Changing a nanobody one residue at a time against a DUF5615 protein

The target is a DUF5615 domain-containing protein from the Bacteroidota/Chlorobiota group, possibly one domain of a longer chain. The nanobody's site lies along the target's last beta strand and a neighboring helix.

Target sequence: MNFLVDVNLPKHFSFFNHSNFLHLVDINPCMTDEEVWDYALEKGYTILTKDSDFYYKCLKNKVSPKIIQFRLGNVTLKQLHEYFKEHWEELVRQIEQATLVLAERDKLTILV

Starting nanobody: QVQLVETGGGLVQPGGSLRLSCTASGFTFGDHEMNWVRQAPGKGLEWLSGISGGGDRTYYADSVKGRFTISRDNAKNTLYLQMNSLQPDDTAVYFCAKGILEIIGGRPTTEGLDYWGQGTQVTVSS

The predicted pose of the binder on its target:
């Protein structure tokens, strides 16, 4: 599974330092949400984002890329690393069967 | 206003099959995710399966994956659960529910499900 990392997530986050992560900053940091959506669909990427606009696009469209949206509030890079270390395997497992996972501190919301 | 009515429960032998139906009214059925949930005697609610509004995406709890199939017919406002290879542990009241799945503490919950049917009894016994 390959991930497209939206600009609202840190580029210099060591967890994303693997070949299956592609950060939008390295392609075009000025892409609109519509362009990001279309690119992810075309290339088969799962979108990683903090942006709630993808949640609402997912609800309105029958065809959607896979999306993990993070709603963690203001977190340090250390706190974000701890979150990913604790939850990443579950997030991947859930998104394999779902269209969108809304990831909060203590709760996941699953759109099928 | 919103009504969900389950049918198709009954007594079945181990290894048998049943197909449950849930007829919906009072909302635009095809716009909403639908779910099956069960409650075994003396147990809590167990989420089983969900399906997208259009019917093209499905999701299953590990306990039923490969044995149960969720489907829908939006023209008939009807949700289905095909249950195969039934075992005594599948004995429960089965509910149709409208809403979105939530995972808390790594476990599916039913807290995001806002409308429920009355349930239909499935009994698996020799």
């Amino acid at each position: 599974m390959n991930f497209l990392v939206d600009v609202n997530l840190p580029k210099h986050f060591s967890f994303f330092n693997h070949s299956n992560f592609l950060h939008l900053v390295d392609i075009n940091p000025c892409m609109t949400d519509e362009e990001v959506w279309d690119y992810a669909l075309e290339k088969g990427y799962t979108i990683l984002t903090k942006d709630s606009d993808f949640y609402y696009k997912c609800l309105k469209n029958k065809v959607s890329p896979k999306i993990i949206q993070f709603r963690l509030g203001n977190v340090t890079l250390k706190q974000l690393h701890e979150y990913f270390k604790e939850h990443w395997e579950e997030l991947v497992r859930q998104i394999e069967q779902a269209t969108l996972v809304l990831a909060e501190r203590d709760k996941l919301t699953i759109l099928v | 206003q919103v009504q969900l009515v389950e049918t198709g429960g009954g007594l079945v032998q181990p290894g048998g099959s049943l197909r449950l139906s849930c007829t919906a009214s009072g909302f635009t059925f095809g716009d909403h995710e639908m779910n099956w949930v069960r409650q075994a005697p003396g147990k809590g609610l167990e989420w089983l399966s969900g399906i997208s509004g259009g019917g093209d995406r499905t999701y299953y709890a590990d306990s039923v994956k490969g044995r149960f199939t969720i489907s829908r017919d939006n023209a008939k406002n009807t949700l289905y659960l095909q249950m195969n290879s039934l075992q005594p542990d599948d004995t429960a009241v089965y509910f149709c529910a409208k809403g979105i799945l939530e995972i808390i503490g790594g476990r599916p919950t039913t807290e995001g499900l806002d409308y429920w049917g009355q349930g239909t009894q499935v009994t698996v016994s020799s």

Residues are numbered sequentially along each chain, without an antibody numbering scheme. All structures and binding changes here come from a model's assessment of each variant's interface, not from measurement.

At the start, the backbones of Leu101 and Ile103 in the binder's CDR3 loop hydrogen-bond to those of target Ile110 and Leu108. Binder Ile100 rests on target Leu111, while binder Glu102 and Ile104 meet target Lys107. In CDR1, Glu33 reaches the target's terminal Val112, and in CDR2, Arg57 and Tyr59 hydrogen-bond to target Thr99 and Gln94, respectively. Each candidate is compared with the reference, the best design so far.

1. E33Q, in CDR1, is computed to be favorable. Like the glutamate, Gln33 lies against target Val112 and hydrogen-bonds to its backbone, and the backbone of binder Tyr60 gains a hydrogen bond to target Gln97. Because Val112 ends the chain shown, a neutral amide may suit its surroundings better than an acid near the terminal carboxylate. This candidate becomes the reference.

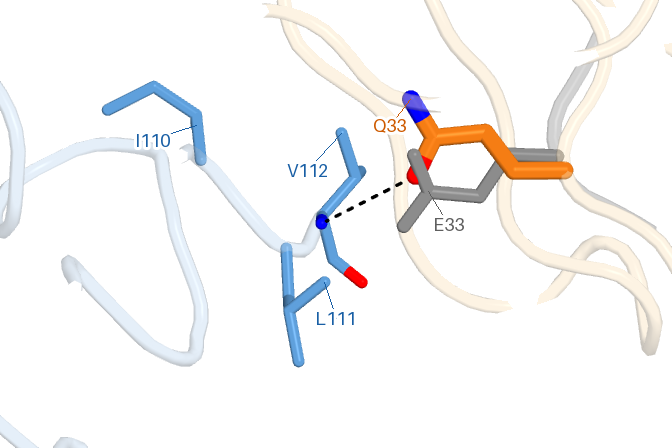
E33Q is shown with the old side chain in gray, the new one in orange, and target Ile110, Leu111 and Val112 in blue. Dashes in these pictures mark polar contacts in a single prediction; the discussion ignores those that don't recur across predictions.

2. With E102S, in CDR3, predicted affinity decreases. Serine still touches target Lys107 but cannot form the salt bridge that glutamate makes with it. Binder Glu111 picks up a salt bridge to that lysine without rescuing the candidate, which suggests that charge pairing is only part of what matters here. Glu102 stays.

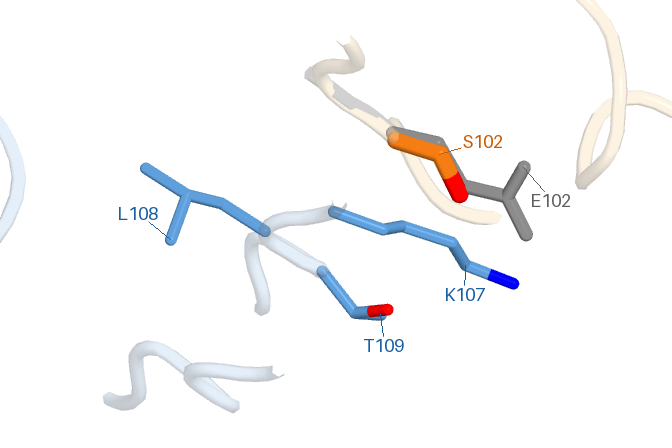
E102S is shown beside target Lys107, Leu108 and Thr109.

3. Q33F ranks far lower than the reference. Glutamine both contacts target Val112 and bonds to its backbone, whereas the phenylalanine cannot be placed reliably, so its contacts are unknown. A bulky ring with no hydrogen-bonding group is plausibly a poor partner for exposed backbone, and Gln33 is kept.

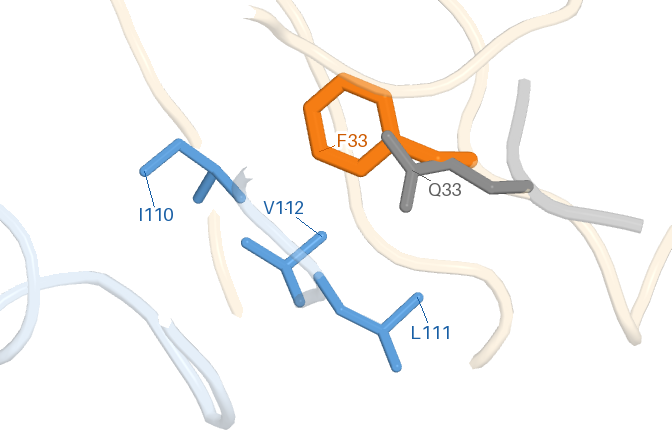
Q33F appears with target Ile110, Leu111 and Val112.

4. D56E, in CDR2, leaves predicted affinity about the same. Aspartate only grazes target Lys62, and glutamate does no more despite its extra methylene. Having an opposite charge nearby does not guarantee a salt bridge, and the reference keeps Asp56.

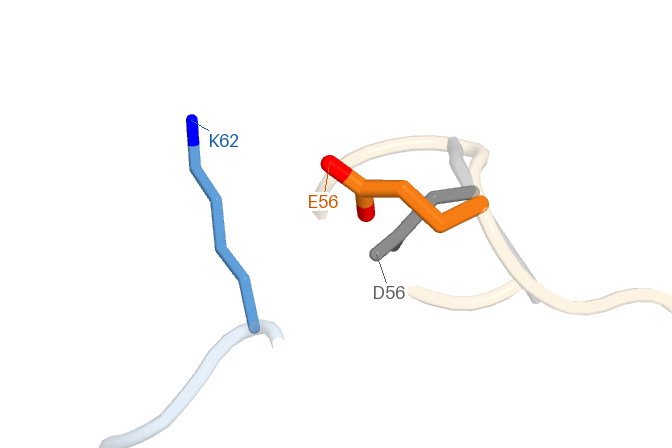
D56E is drawn near target Lys62.

5. G106A, in CDR3, comes out far behind in the prediction. Glycine just brushes target Glu90, and alanine has no consistent contact with the target. Over in CDR2, binder Arg57 loses its packing against target Thr99 and its hydrogen bonds to the backbones of target Lys62 and Val112. Such distant losses suggest that the added methyl alters the loop and shifts how the nanobody sits. The change is dropped.

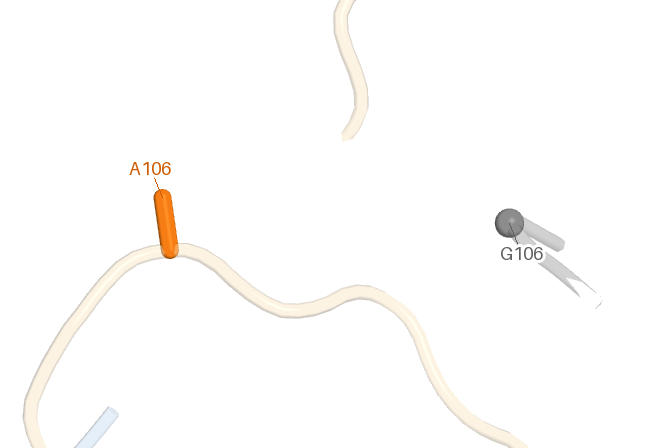
G106A is shown with the old binder laid onto the new pose and no target residue close enough to draw.

6. I103Y is computed to be strongly unfavorable. In the reference, this CDR3 isoleucine nestles among target Gln94, Leu108 and Ile110 while its backbone pairs with that of Leu108. The model gives no trustworthy placement for tyrosine. Its long aromatic side chain may be too large for this spot between helix and strand, and Ile103 remains.

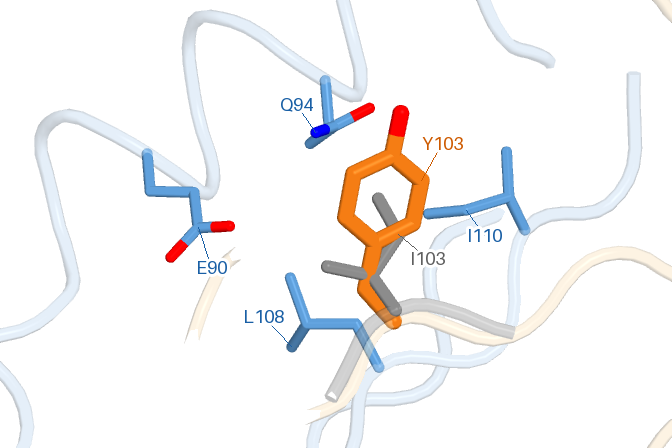
I103Y is shown among target Glu90, Gln94, Leu108 and Ile110.

7. G105L, also in CDR3, ranks lower. Glycine and leucine alike make only glancing contact with target Asp106, so the contacts do not explain the decline. One possibility is that the loop relies on glycine's backbone freedom. Gly105 is retained.

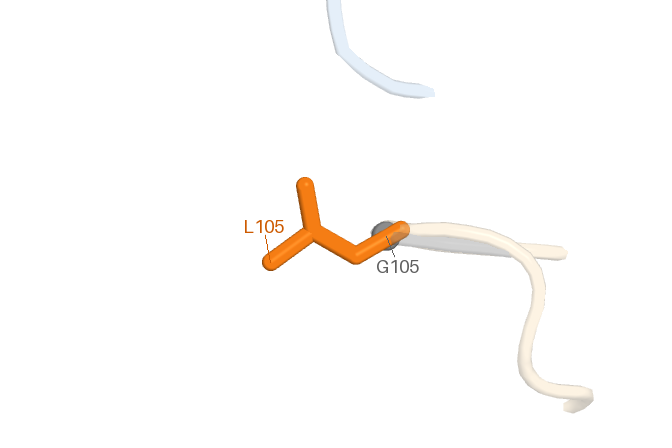
G105L is shown with no target residue near enough to be drawn.

8. Predicted affinity decreases sharply with R57Y, in CDR2. The reference arginine hydrogen-bonds to target Thr99 and to the backbones of target Asn61, Lys62 and Val112, and it lies against Thr99 and Val112. Where the tyrosine would sit is uncertain. A rigid ring may fit poorly among polar groups that a flexible side chain can reach, and the change is set aside.

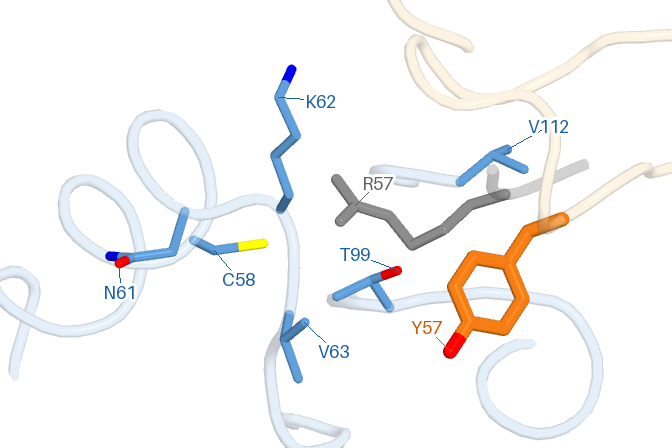
R57Y appears with target residues including Asn61, Lys62, Thr99 and Val112.

9. I103N ranks far lower. It removes the branched hydrocarbon that sits against target Gln94, Leu108 and Ile110, and no dependable arrangement emerges for the asparagine. A polar amide is probably costly to bury against leucine and isoleucine. Together with I103Y, this suggests that both shape and hydrophobicity matter, so Ile103 stays.

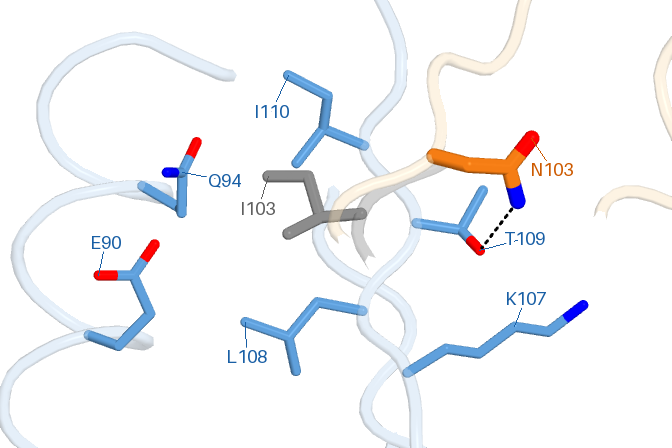
I103N is drawn with target residues including Gln94, Leu108 and Ile110.

10. G106E is computed to be unfavorable. Where glycine hardly reaches target Glu90, the new glutamate presses against it and brings like charges together. Repulsion may contribute, but uncharged alanine fares even worse, so the shared cause is more likely the loss of glycine's small size or flexibility. The reference keeps Gly106.

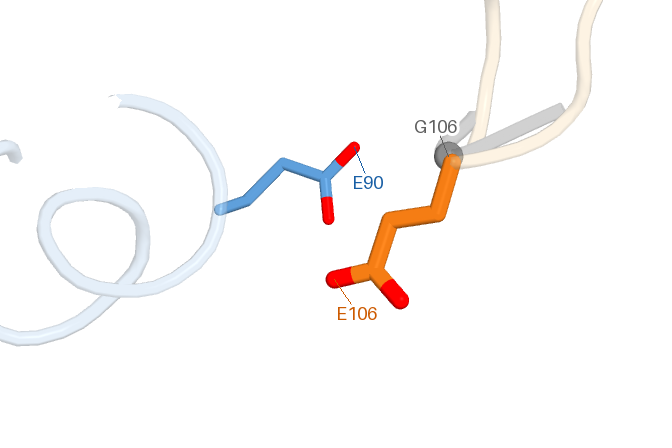
G106E is shown next to target Glu90.

11. R57N comes out ahead in the prediction. Asparagine preserves the hydrogen bond to target Thr99 and the contact with target Val112, while giving up arginine's bonds to the target backbone at Asn61, Lys62 and Val112. The contacts alone do not explain the gain. A short, neutral amide may supply the useful polar interaction without the cost of immobilizing a long, charged side chain. The new reference carries E33Q+R57N.

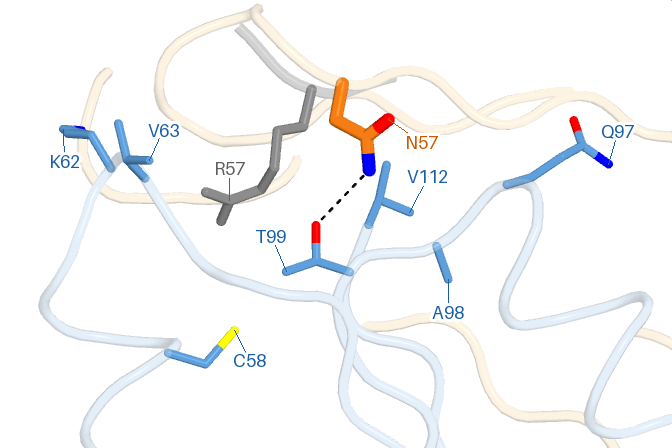
R57N is shown with target residues including Lys62, Gln97, Thr99 and Val112.

12. E102I ranks about level with the reference. Isoleucine loses the salt bridge to target Lys107 but still lies against that residue, and binder Ile104 loses its own contact with the lysine. The salt bridge therefore appears replaceable. Isoleucine may compensate, as serine cannot, by covering the hydrocarbon part of the lysine side chain. With no clear gain, Glu102 is kept.

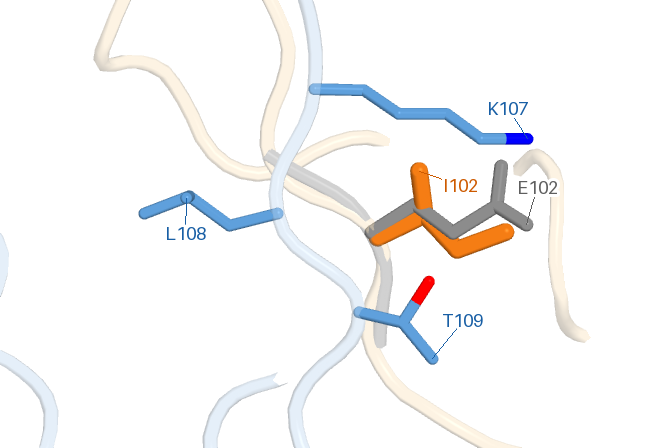
E102I appears beside target Lys107, Leu108 and Thr109.

13. With I100F, in CDR3, predicted affinity increases. Isoleucine contacts only target Leu111, whereas phenylalanine also reaches target Leu59 and Thr109. The broader ring seems to cover this largely nonpolar patch well enough to outweigh losses elsewhere: binder Tyr59 no longer touches target Ala98, and binder Tyr60 loses its backbone hydrogen bond to target Gln97. The reference is now E33Q+R57N+I100F.

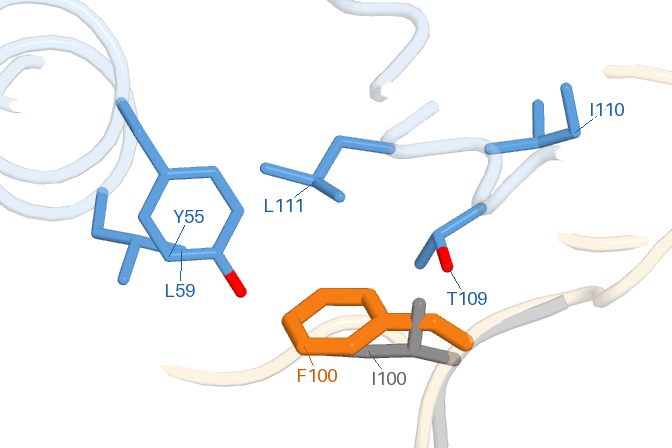
I100F is drawn with target Tyr55, Leu59, Thr109, Ile110 and Leu111.

14. F100Y is computed to be roughly neutral. Tyrosine stays against target Thr109 and Leu111 but loses the contact with target Leu59, and its hydroxyl gains no hydrogen bond to the target. This suggests that an aromatic ring over the strand matters more than reaching Leu59. Phe100 is carried forward.

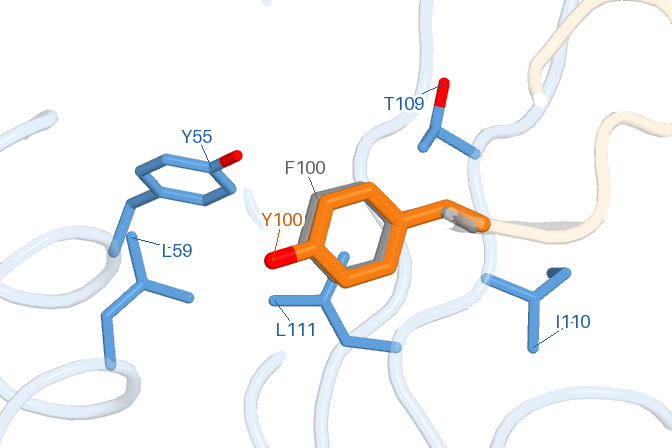
F100Y is shown with target Tyr55, Leu59, Thr109, Ile110 and Leu111.

15. G50M, in CDR2, comes out behind in the prediction. Glycine scarcely meets target Val112, while methionine lies against both it and target Ile110. Binder Gln33 gains a hydrogen bond to the Ile110 backbone, and binder Ser52 gains contact with Val112. However, binder Asn57 loses the bond to the backbone of target Gln97 that it makes in the current reference. The added bulk may displace well-seated neighbors, so extra contact need not help. Gly50 stays.

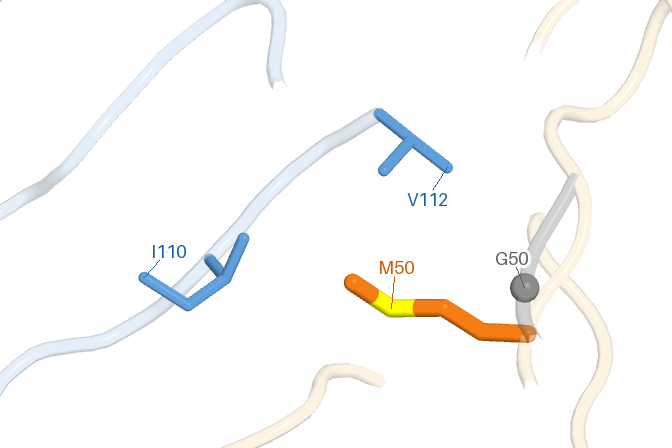
G50M appears with target Ile110 and Val112.

16. Predicted affinity is essentially unchanged by I51L, in CDR2. Either isomer makes only marginal contact with target Val112. The backbone of binder Gly30 gains a hydrogen bond to target Lys62, while binder Asn57 loses its bond to the backbone of target Gln97. These shifts may offset each other or simply matter little, and Ile51 is retained.

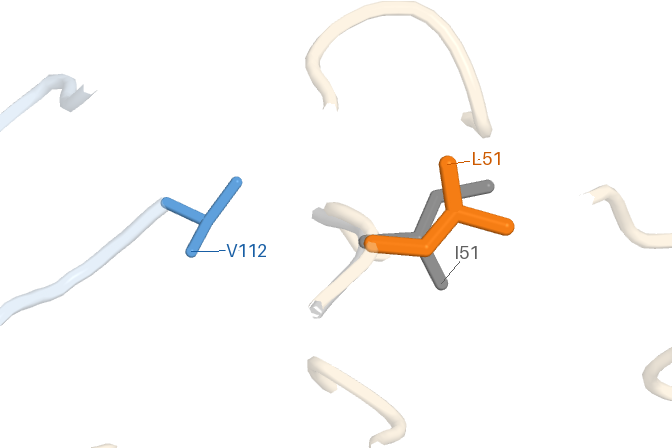
I51L is drawn near target Val112.

17. E102D ranks lower. Aspartate keeps the negative charge and still touches target Lys107, but the salt bridge gives way to a hydrogen bond with target Thr109. Since serine also falls behind and isoleucine holds level, this position seems to need either the reach to pair with the lysine's charge or enough hydrocarbon to lie along it. Glu102 remains.

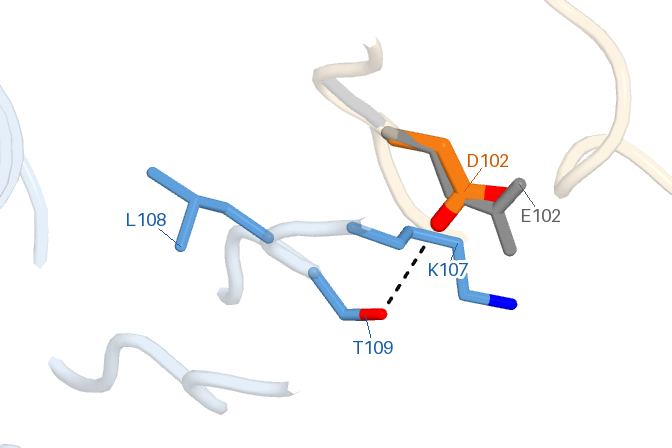
E102D is shown beside target Lys107, Leu108 and Thr109.

18. D56Y comes out about even in the prediction. Tyrosine rests against target Lys62, which aspartate only skims, yet the added contact brings no clear benefit. Taken with D56E, this points to a tolerant position at the rim of the interface. The change is not adopted.

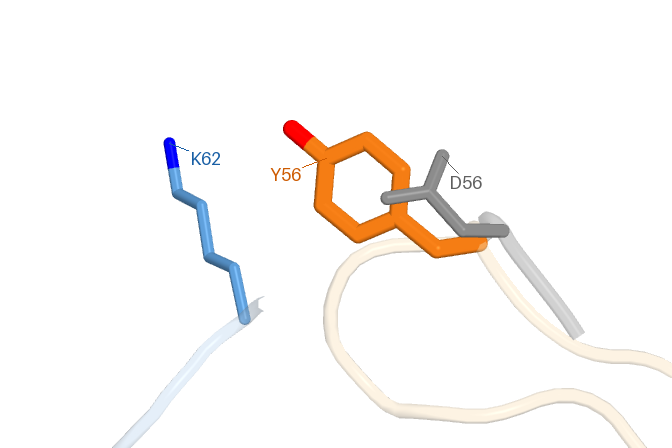
D56Y appears next to target Lys62.

19. N57V is computed to be unfavorable. Valine maintains contact with target Val112, but its side chain cannot make asparagine's hydrogen bond to the backbone of target Gln97. A new salt bridge between binder Asp31 and target Lys62 does not make up the difference. As valine and asparagine are similar in size, polarity or shape is the likely distinction, and Asn57 is kept.

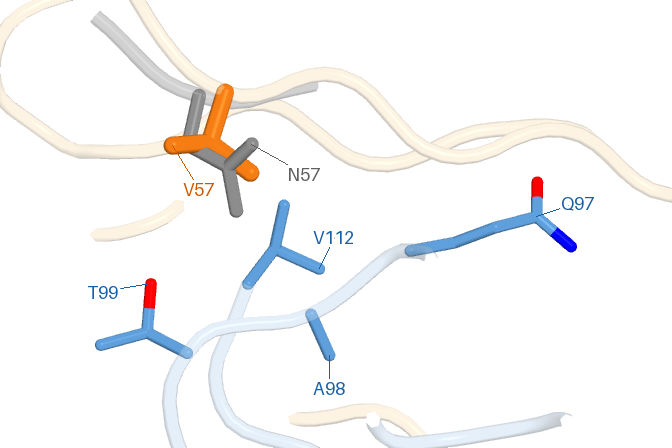
N57V is drawn with target Gln97, Ala98, Thr99 and Val112.

The best design overall is E33Q+R57N+I100F. It ranks far higher than the starting nanobody, and its interface is predicted with confidence.

Final nanobody: QVQLVETGGGLVQPGGSLRLSCTASGFTFGDHQMNWVRQAPGKGLEWLSGISGGGDNTYYADSVKGRFTISRDNAKNTLYLQMNSLQPDDTAVYFCAKGFLEIIGGRPTTEGLDYWGQGTQVTVSS

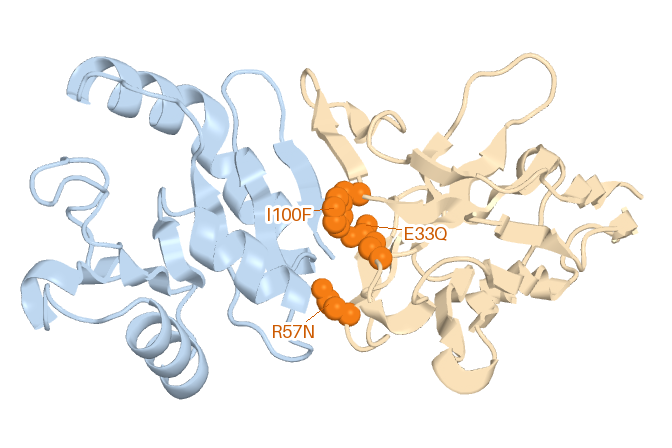
The whole final complex is shown with the target in pale blue, the binder in pale orange, and the side chains of E33Q+R57N+I100F as orange spheres.

Against this target, the predictions favor a binder whose CDR3 pairs with the last strand and covers its nonpolar side chains. Binder Leu101 and Ile103 provide the backbone pairing with target Ile110 and Leu108, and position 103 strongly prefers isoleucine to tyrosine or asparagine. Binder position 100 does best with an aromatic ring, phenylalanine or tyrosine, over target Thr109 and Leu111. At binder position 102, glutamate or isoleucine suits target Lys107, whereas the shorter polar serine and aspartate do not.

Around target Val112, the predictions favor neutral amides that can hydrogen-bond to the target backbone: glutamine at binder position 33 and asparagine at 57. Binder Tyr59, never varied, links target Gln94 and Gln97 on the helix with Ile110 and Val112. Binder positions 51 and 56 accept the changes tried but offer no computed gain. The changes to avoid in the binder are aromatic rings at 33 or 57, valine at 57, and replacement of Gly50, Gly105 or Gly106, where every substitution tried lowers predicted affinity even though the glycines themselves hardly touch the target.